Substitutions in a nanobody against an LprI family protein

The target is an Escherichia coli protein of the LprI lysozyme inhibitor family, possibly a single domain of it.

Target sequence: RMAFANADSDLSTVWSKLTPAKKKDLLPSQRQWIKTKDAMCGKVSMQGTDAEVKKMVDCQTQMTLSRIAFLRKQ

Starting nanobody, numbered sequentially along the chain: QVQLVESGGGLVQAGGSLRLSCAASGITYSINAMGWYRQAPGKERELVAGIILGSGITYYADSVKGRFTISRDNAKNTVYLQMNSLKPEDTAVYYCAALDVSYEVRRYWGQGTQVTVSS

In silico complex, binder last:
């Protein structure tokens, strides 16, 4: 369902609005953040019980919203 | 290469508080995140709280939001989990974890510390 898809789309938008200089400075940390989020939450998947999928999706969504807030302050 | 040592577990009455500590040692400069997982008997290990070391951004599972707080000592590679308003459902072995994602994902675990919440 769509809360993560919305958060992920918003992240892409916030990222795209950064200046080239800020993108250059932040790109290494952005790549590491993606790996960290996936390692912490589990990669987005529809496999597993409904409860397992919900926990993974909620984690992915919360992490993504937090990263958006961080990027907006840059 | 990275060793994690947890402390602070124990037996506490429902409504009480505990503070867990996790000290990381060894080759720690590449650790990207640290966090706490827990595992109750017969259940899968679940992420409870995490912190991204560079940004300080935190995550909490829904079941612990508002009751647990993860924090970090900036001068040391130590993270804490302040657990307030404890419930019997919080009874589990709590594991500290550290993530190194600079190359291939490497995950490090502590030995675990038992938290038991009596009613």
């Amino acid at each position: 369902r769509m809360a993560f898809a919305n958060a992920d789309s918003d992240l892409s938008t916030v990222w795209s609005k950064l200046t080239p200089a800020k993108k250059k400075d932040l790109l290494p940390s952005q790549r590491q953040w993606i790996k960290t989020k996936d390692a912490m939450c589990g990669k987005v998947s529809m496999q597993g019980t409904d409860a397992e999928v919900k926990k993974m999706v909620d984690c992915q969504t919360q992490m993504t919203l937090s990263r958006i807030a961080f990027l907006r302050k840059q | 290469q990275v060793q994690l040592v947890e402390s602070g577990g124990g037996l506490v009455q429902a409504g009480g508080s505990l503070r867990l500590s996790c000290a990381a040692s060894g080759i720690t400069y590449s650790i990207n995140a640290m966090g706490w997982y827990r595992q109750a008997p017969g259940k899968e290990r679940e992420l409870v709280a995490g912190i991204i070391l560079g940004s300080g951004i935190t995550y909490y599972a829904d079941s612990v939001k508002g009751r647990f707080t993860i924090s970090r000592d900036n001068a040391k590679n130590t993270v804490y989990l302040q657990m307030n308003s404890l419930k019997p459902e919080d009874t589990a072995v709590y594991y500290c974890a550290a993530l190194d994602v600079s190359y291939e994902v490497r995950r490090y675990w502590g030995q675990g510390t038992q938290v038991t919440v009596s009613s």

All structures and changes in binding described here come from computation, not measurement.

What happens when the nanobody's Leu99, in CDR3, goes to Phe? Predicted affinity is higher. Both side chains rest against the target's Ala39 and Met40, so the larger ring probably covers the same nonpolar patch more fully. This design becomes the parent, the best so far, on which the next step builds.

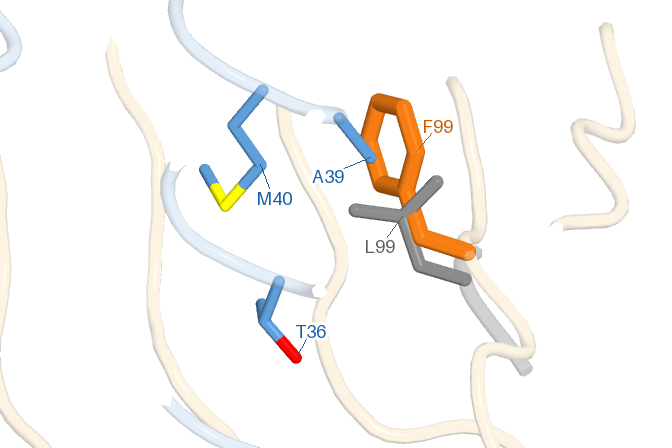
Leu99 to Phe near the target's Thr36, Ala39 and Met40, with the old side chain gray, the new one orange and target residues blue. The close-ups each come from a single predicted structure, whose polar contacts are dashed; a bond that most other predictions lack is treated as absent in the text.

How do Ile57 to Tyr and Tyr59 to Ala fare together in the binder's CDR2? The pair underperforms badly in silico and is dropped. In the parent, Ile57 lies against the target's Ser66 and Phe70, and Tyr59 against Cys59 and Gln62. The variant has no reliable bound arrangement, and either added bulk at 57 or lost packing at 59 could be responsible.

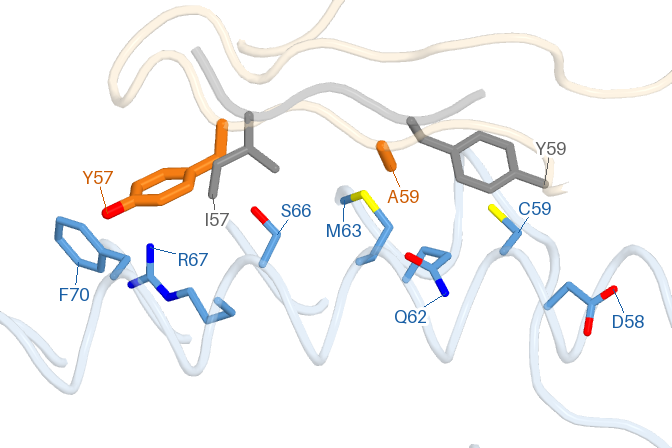
Ile57 to Tyr and Tyr59 to Ala, with the target's Cys59, Gln62, Ser66 and Phe70.

What about Asn32 to His in the binder's CDR1, with Ile57 to Leu? Predicted affinity is about level, so the parent stays. His32 keeps the hydrogen bond to the target's Gln32 and adds packing there, while Leu57 leaves Phe70 and only grazes Ser66. The binder's Lys65 gains a hydrogen bond to the target's Gln62. Gains and losses may cancel.

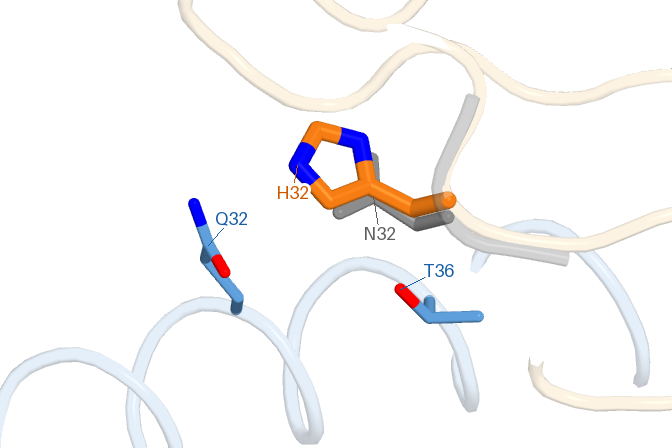
Asn32 to His beside the target's Gln32 and Thr36.

Does Ile52 to Leu, in the binder's CDR2, matter? The modelled interaction hardly changes, and the substitution is not kept. Both isomers lean on the target's Met63, whose flexible side chain may accommodate either shape.

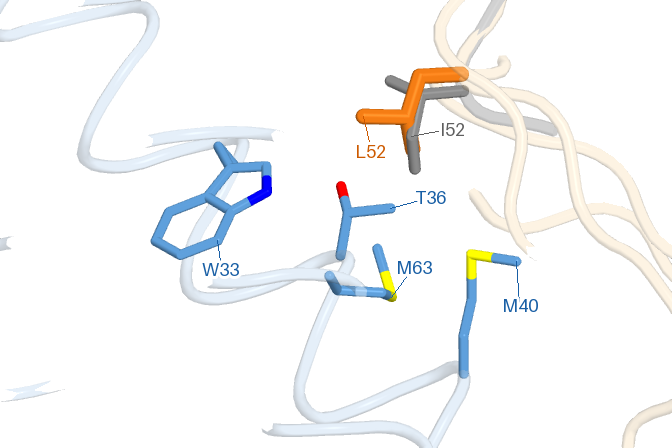
Ile52 to Leu, with the target's Trp33, Thr36, Met40 and Met63.

What comes of the binder's Tyr59 to Phe combined with Phe99 to Tyr? The modelled interaction gets weaker, and the parent stands. Phe59 retains the target's Cys59 and Gln62 and adds Met63, while Tyr99 still covers Ala39 and Met40. These contacts do not explain the decline. A hydroxyl may be unwelcome at the nonpolar patch, but neither substitution is tested alone.

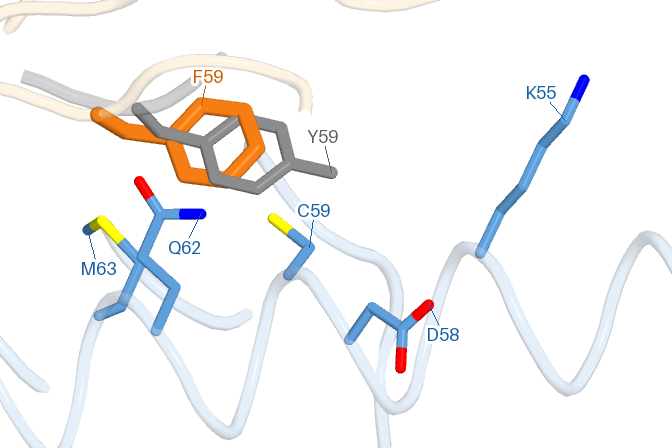
Tyr59 to Phe near the target's Cys59, Gln62 and Met63.

What does Ala33 to Tyr do in the binder's CDR1? Predicted affinity is far lower, and it is discarded. Ala33 sits against the target's Met40, whereas the variant cannot be placed with confidence. There is probably too little room for a ring.

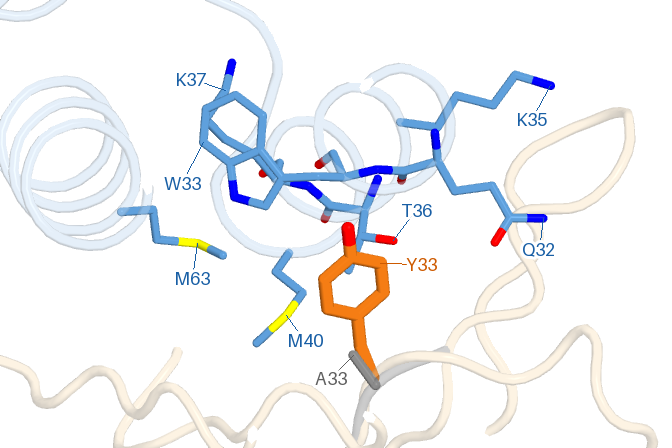
Ala33 to Tyr laid onto the parent's pose, near the target's Thr36, Met40 and Met63.

And the binder's Tyr59 to Gln, on its own? It underperforms the parent by a wide margin in silico and is set aside. The ring that lay on the target's Cys59 and Gln62 is gone, and no dependable complex emerges. A flexible polar amide seems a poor replacement for that hydrophobic surface.

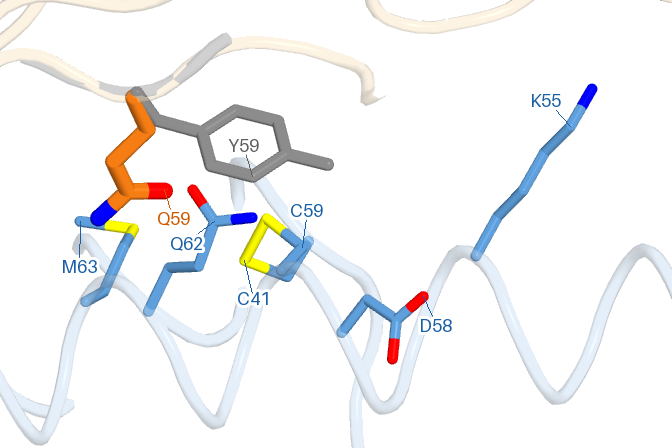
Tyr59 to Gln overlaid on the parent's pose, with the target's Cys59, Gln62 and Met63.

How does the binder respond to Asn32 to Leu plus Ile51 to Trp in CDR2? The modelled interaction gets much weaker, so neither is retained. Leucine cannot reproduce the hydrogen bond from Asn32 to the target's Gln32, and tryptophan adds bulk where Ile51 only brushed Met40. Either could account for the variant's uncertain placement.

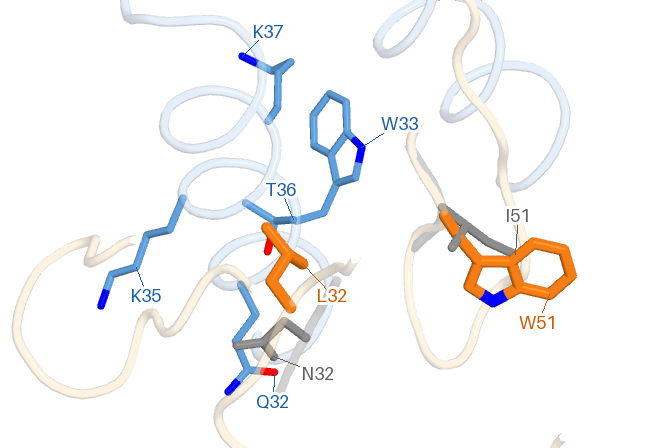
Asn32 to Leu and Ile51 to Trp on the parent's pose, with the target's Gln32, Trp33 and Thr36.

What is the effect of Val105 to Asp in the binder's CDR3? Predicted affinity is lower, and valine stays. It makes only glancing contact with the target's Ala39, yet with aspartate the binding geometry becomes uncertain. A charge may be costly to shield from water here, or may disturb the loop.

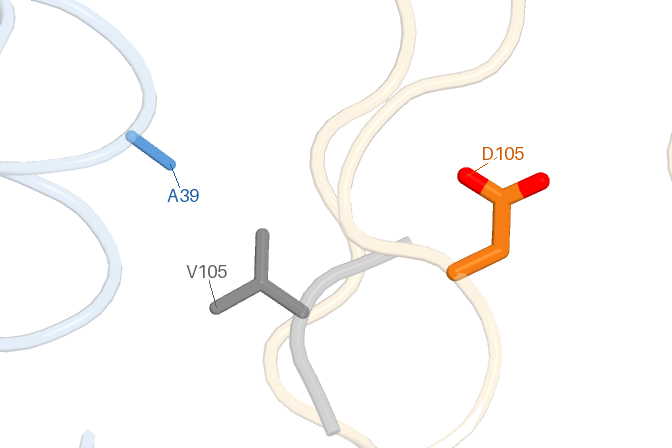
Val105 to Asp superimposed on the parent's pose, beside the target's Ala39.

Where do the binder's Tyr59 to Arg and, in CDR3, Arg107 to Ala lead? To much lower predicted affinity, with the parent unchanged. Tyr59 packed against the target's Cys59 and Gln62, while Arg107 just reached Ala39. No trustworthy complex is found. The result with Gln59 casts suspicion on position 59, though Ala107 may contribute.

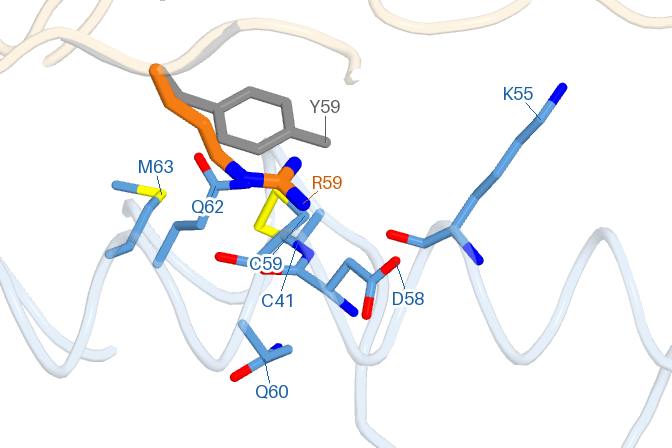
Tyr59 to Arg set on the parent's pose, near the target's Asp58, Cys59, Gln62 and Met63.

What follows from Val101 to Thr and Ser102 to Gln in the binder's CDR3? The pair outperforms the parent in silico and is carried forward. Val101 packed on the target's Gln32 and Lys35. Thr101 keeps a backbone hydrogen bond to Lys35, packs against Lys35 and Thr36, and hydrogen-bonds to Gln32 and Thr36. Gln102 makes a backbone hydrogen bond to Lys35, which serine scarcely contacted, and the binder's Asn32 switches its bond from Gln32 to Thr36. Richer hydrogen bonding plausibly suits this polar stretch of helix, but the credit belongs to the pair.

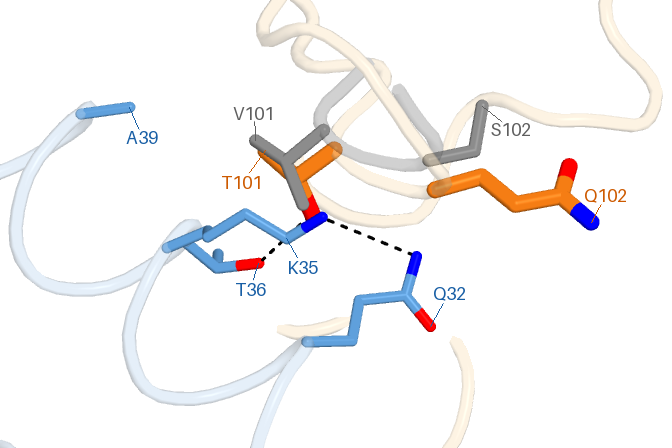
Val101 to Thr and Ser102 to Gln, with the target's Gln32, Lys35 and Thr36.

How does this parent take Ile57 to Leu with Gln102 to Arg? Predicted affinity holds steady, and neither is adopted. Leu57 settles on the target's Ser66 and Phe70, which isoleucine now only skims, and the binder's Tyr59 picks up Met63, to no evident benefit. Arg102 preserves the bond to the target's Lys35, as a backbone contact allows.

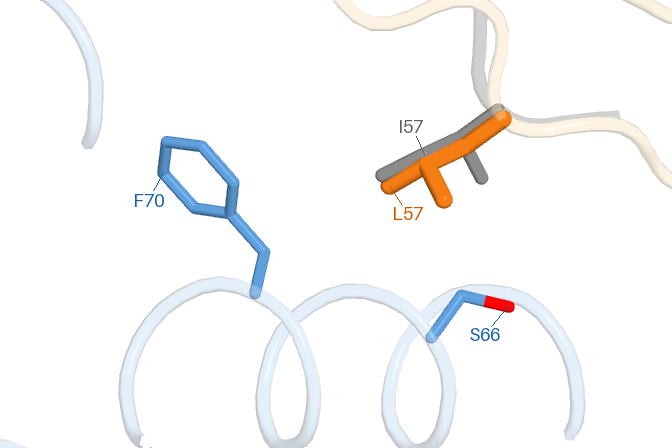
Ile57 to Leu beside the target's Ser66 and Phe70.

What if Thr58 to Ser, in the binder's CDR2, accompanies Tyr59 to Arg? The modelled interaction weakens sharply, and the parent remains. Thr58 hardly met the target's Ser66, whereas Tyr59 packed on Cys59 and Gln62. Both Arg59 variants lack a credible docking position, suggesting that the charged side chain is the problem.

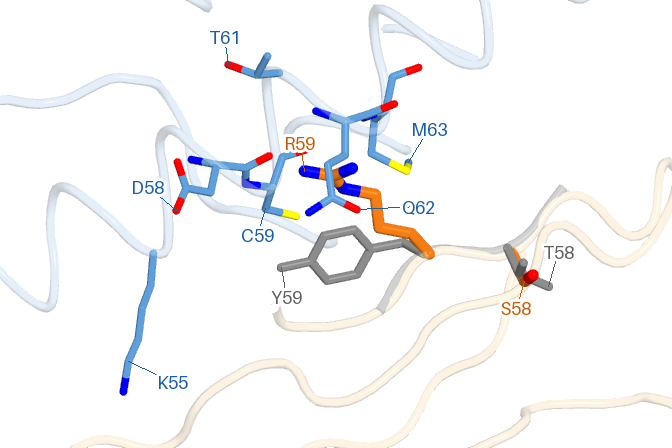
Thr58 to Ser and Tyr59 to Arg laid onto the parent's pose, with the target's Cys59, Gln62 and Met63.

What do the binder's Asn32 to Ser and Arg107 to Phe bring? A steep fall in predicted affinity, so both are left behind. Asn32 was hydrogen-bonded to the target's Thr36 and Arg107 lay against Ala39, but the variant's position is unresolved. Serine may be too short, or the rigid ring may fit poorly.

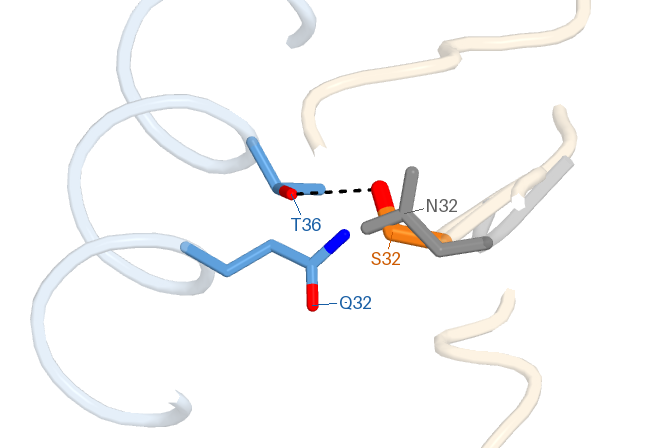
Asn32 to Ser near the target's Gln32 and Thr36.

Do the binder's Ile52 to Val and Ile57 to Met make a difference? In silico the variant roughly matches the parent, which is retained. Val52 keeps faint contact with the target's Thr36 and Met63 but loses Met40. Met57 packs on Ser66 and Arg67, replacing light contact with Ser66 and Phe70. Both positions appear to tolerate varied aliphatic shapes.

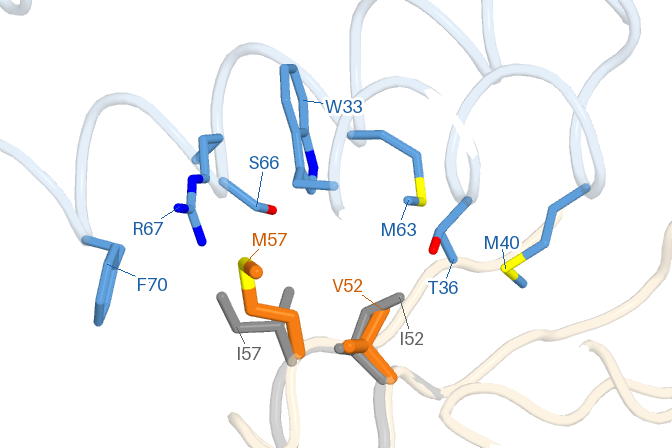
Ile52 to Val and Ile57 to Met, with the target's Thr36, Met63, Ser66 and Arg67.

What results from the binder's Ile52 to Leu together with Tyr59 to Leu? The modelled interaction gets stronger, making this the new parent. Leu52 packs on the target's Met63, where isoleucine was loose, and Leu59 keeps Gln62 while trading Cys59 for Met63. The binder's Ile57 firms up against Ser66, although its framework Leu47 loses Met40. The leucines probably enclose the methionine well. Leu52 alone was neutral in an earlier parent, which points to Leu59 or the combination.

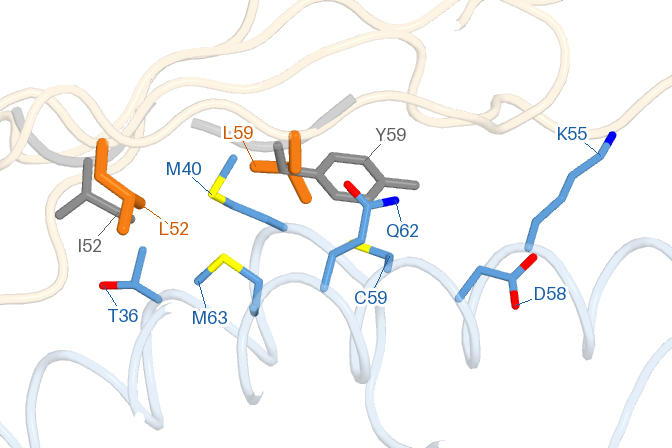
Ile52 to Leu and Tyr59 to Leu, with the target's Met40, Cys59, Gln62 and Met63.

How does the binder's Ala33 to Leu compare? It underperforms heavily in silico and is rejected. Alanine sits lightly by the target's Thr36 and Met40, and leucine, like tyrosine, yields no convincing complex. Space appears tight even for a nonpolar side chain.

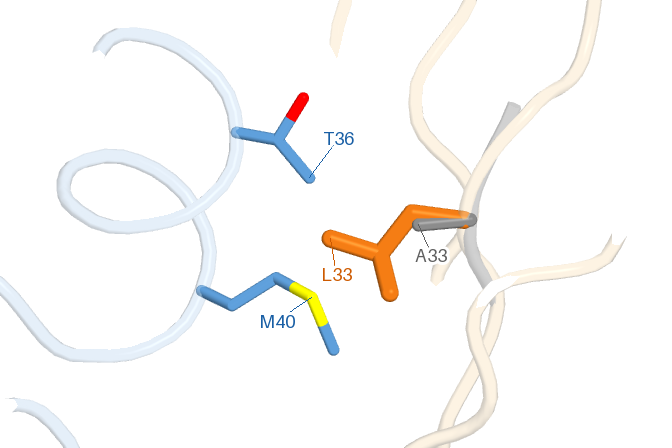
Ala33 to Leu overlaid on the parent's pose, near the target's Thr36 and Met40.

What about Gly54 to Glu and Ser55 to Thr in the binder's CDR2? Predicted affinity is essentially unchanged, as is the parent. Neither original residue has lasting contact with the target, nor does Glu54. Thr55 reaches the target's Phe70, apparently too peripheral a contact to matter.

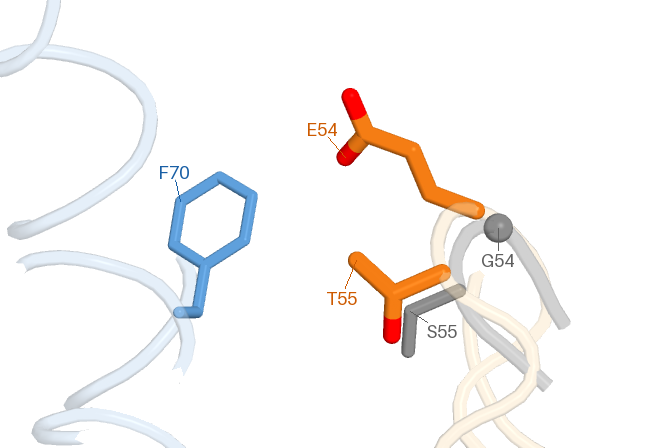
Gly54 to Glu and Ser55 to Thr, with the target's Phe70.

What happens when the binder's Ser55 to Thr is paired with Arg107 to Ile? The modelled interaction gets weaker, and the pair is not kept. Thr55 makes no steady contact this time, and Ile107 only grazes the target's Ala39, where arginine packed. New packing of the binder's Asn32 on the target's Gln32 does not compensate. Since Thr55 appeared harmless in the preceding step, losing arginine's reach is the likelier cause.

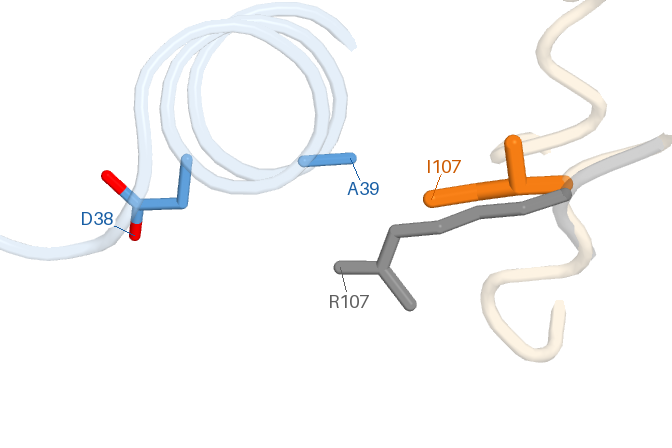
Arg107 to Ile near the target's Asp38 and Ala39.

The best design overall carries Ile52 to Leu, Tyr59 to Leu, Leu99 to Phe, Val101 to Thr and Ser102 to Gln. Its predicted affinity is far higher than the starting nanobody's, and its interface is modelled with confidence.

Final sequence: QVQLVESGGGLVQAGGSLRLSCAASGITYSINAMGWYRQAPGKERELVAGILLGSGITLYADSVKGRFTISRDNAKNTVYLQMNSLKPEDTAVYYCAAFDTQYEVRRYWGQGTQVTVSS

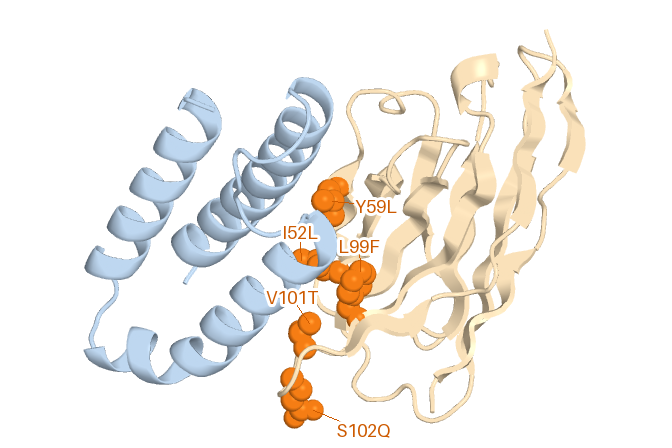
The final complex, with the target pale blue, the binder pale orange and side chains that differ from the start as orange spheres.

What does this target want from a binder? The predictions favor nonpolar cover on its helices: Phe99 over the target's Ala39 and Met40, and Leu52 and Leu59 around Met63, with Leu59 also against Gln62. At the target's polar Lys35 and Thr36, they favor hydrogen bonds, supplied by the binder's Asn32, Thr101 and CDR3 backbone. The binder's framework adds salt bridges, from Glu46 to the target's Lys55 and from Asp62 to Lys54.

On the binder, the predictions also favor a small residue at 33, valine over aspartate at 105, and keeping Arg107, though that position only changed alongside others. Position 57 accepts several aliphatic side chains. The substitutions to avoid are bulky ones at 33 and strongly polar or charged ones, such as glutamine or arginine, at 59.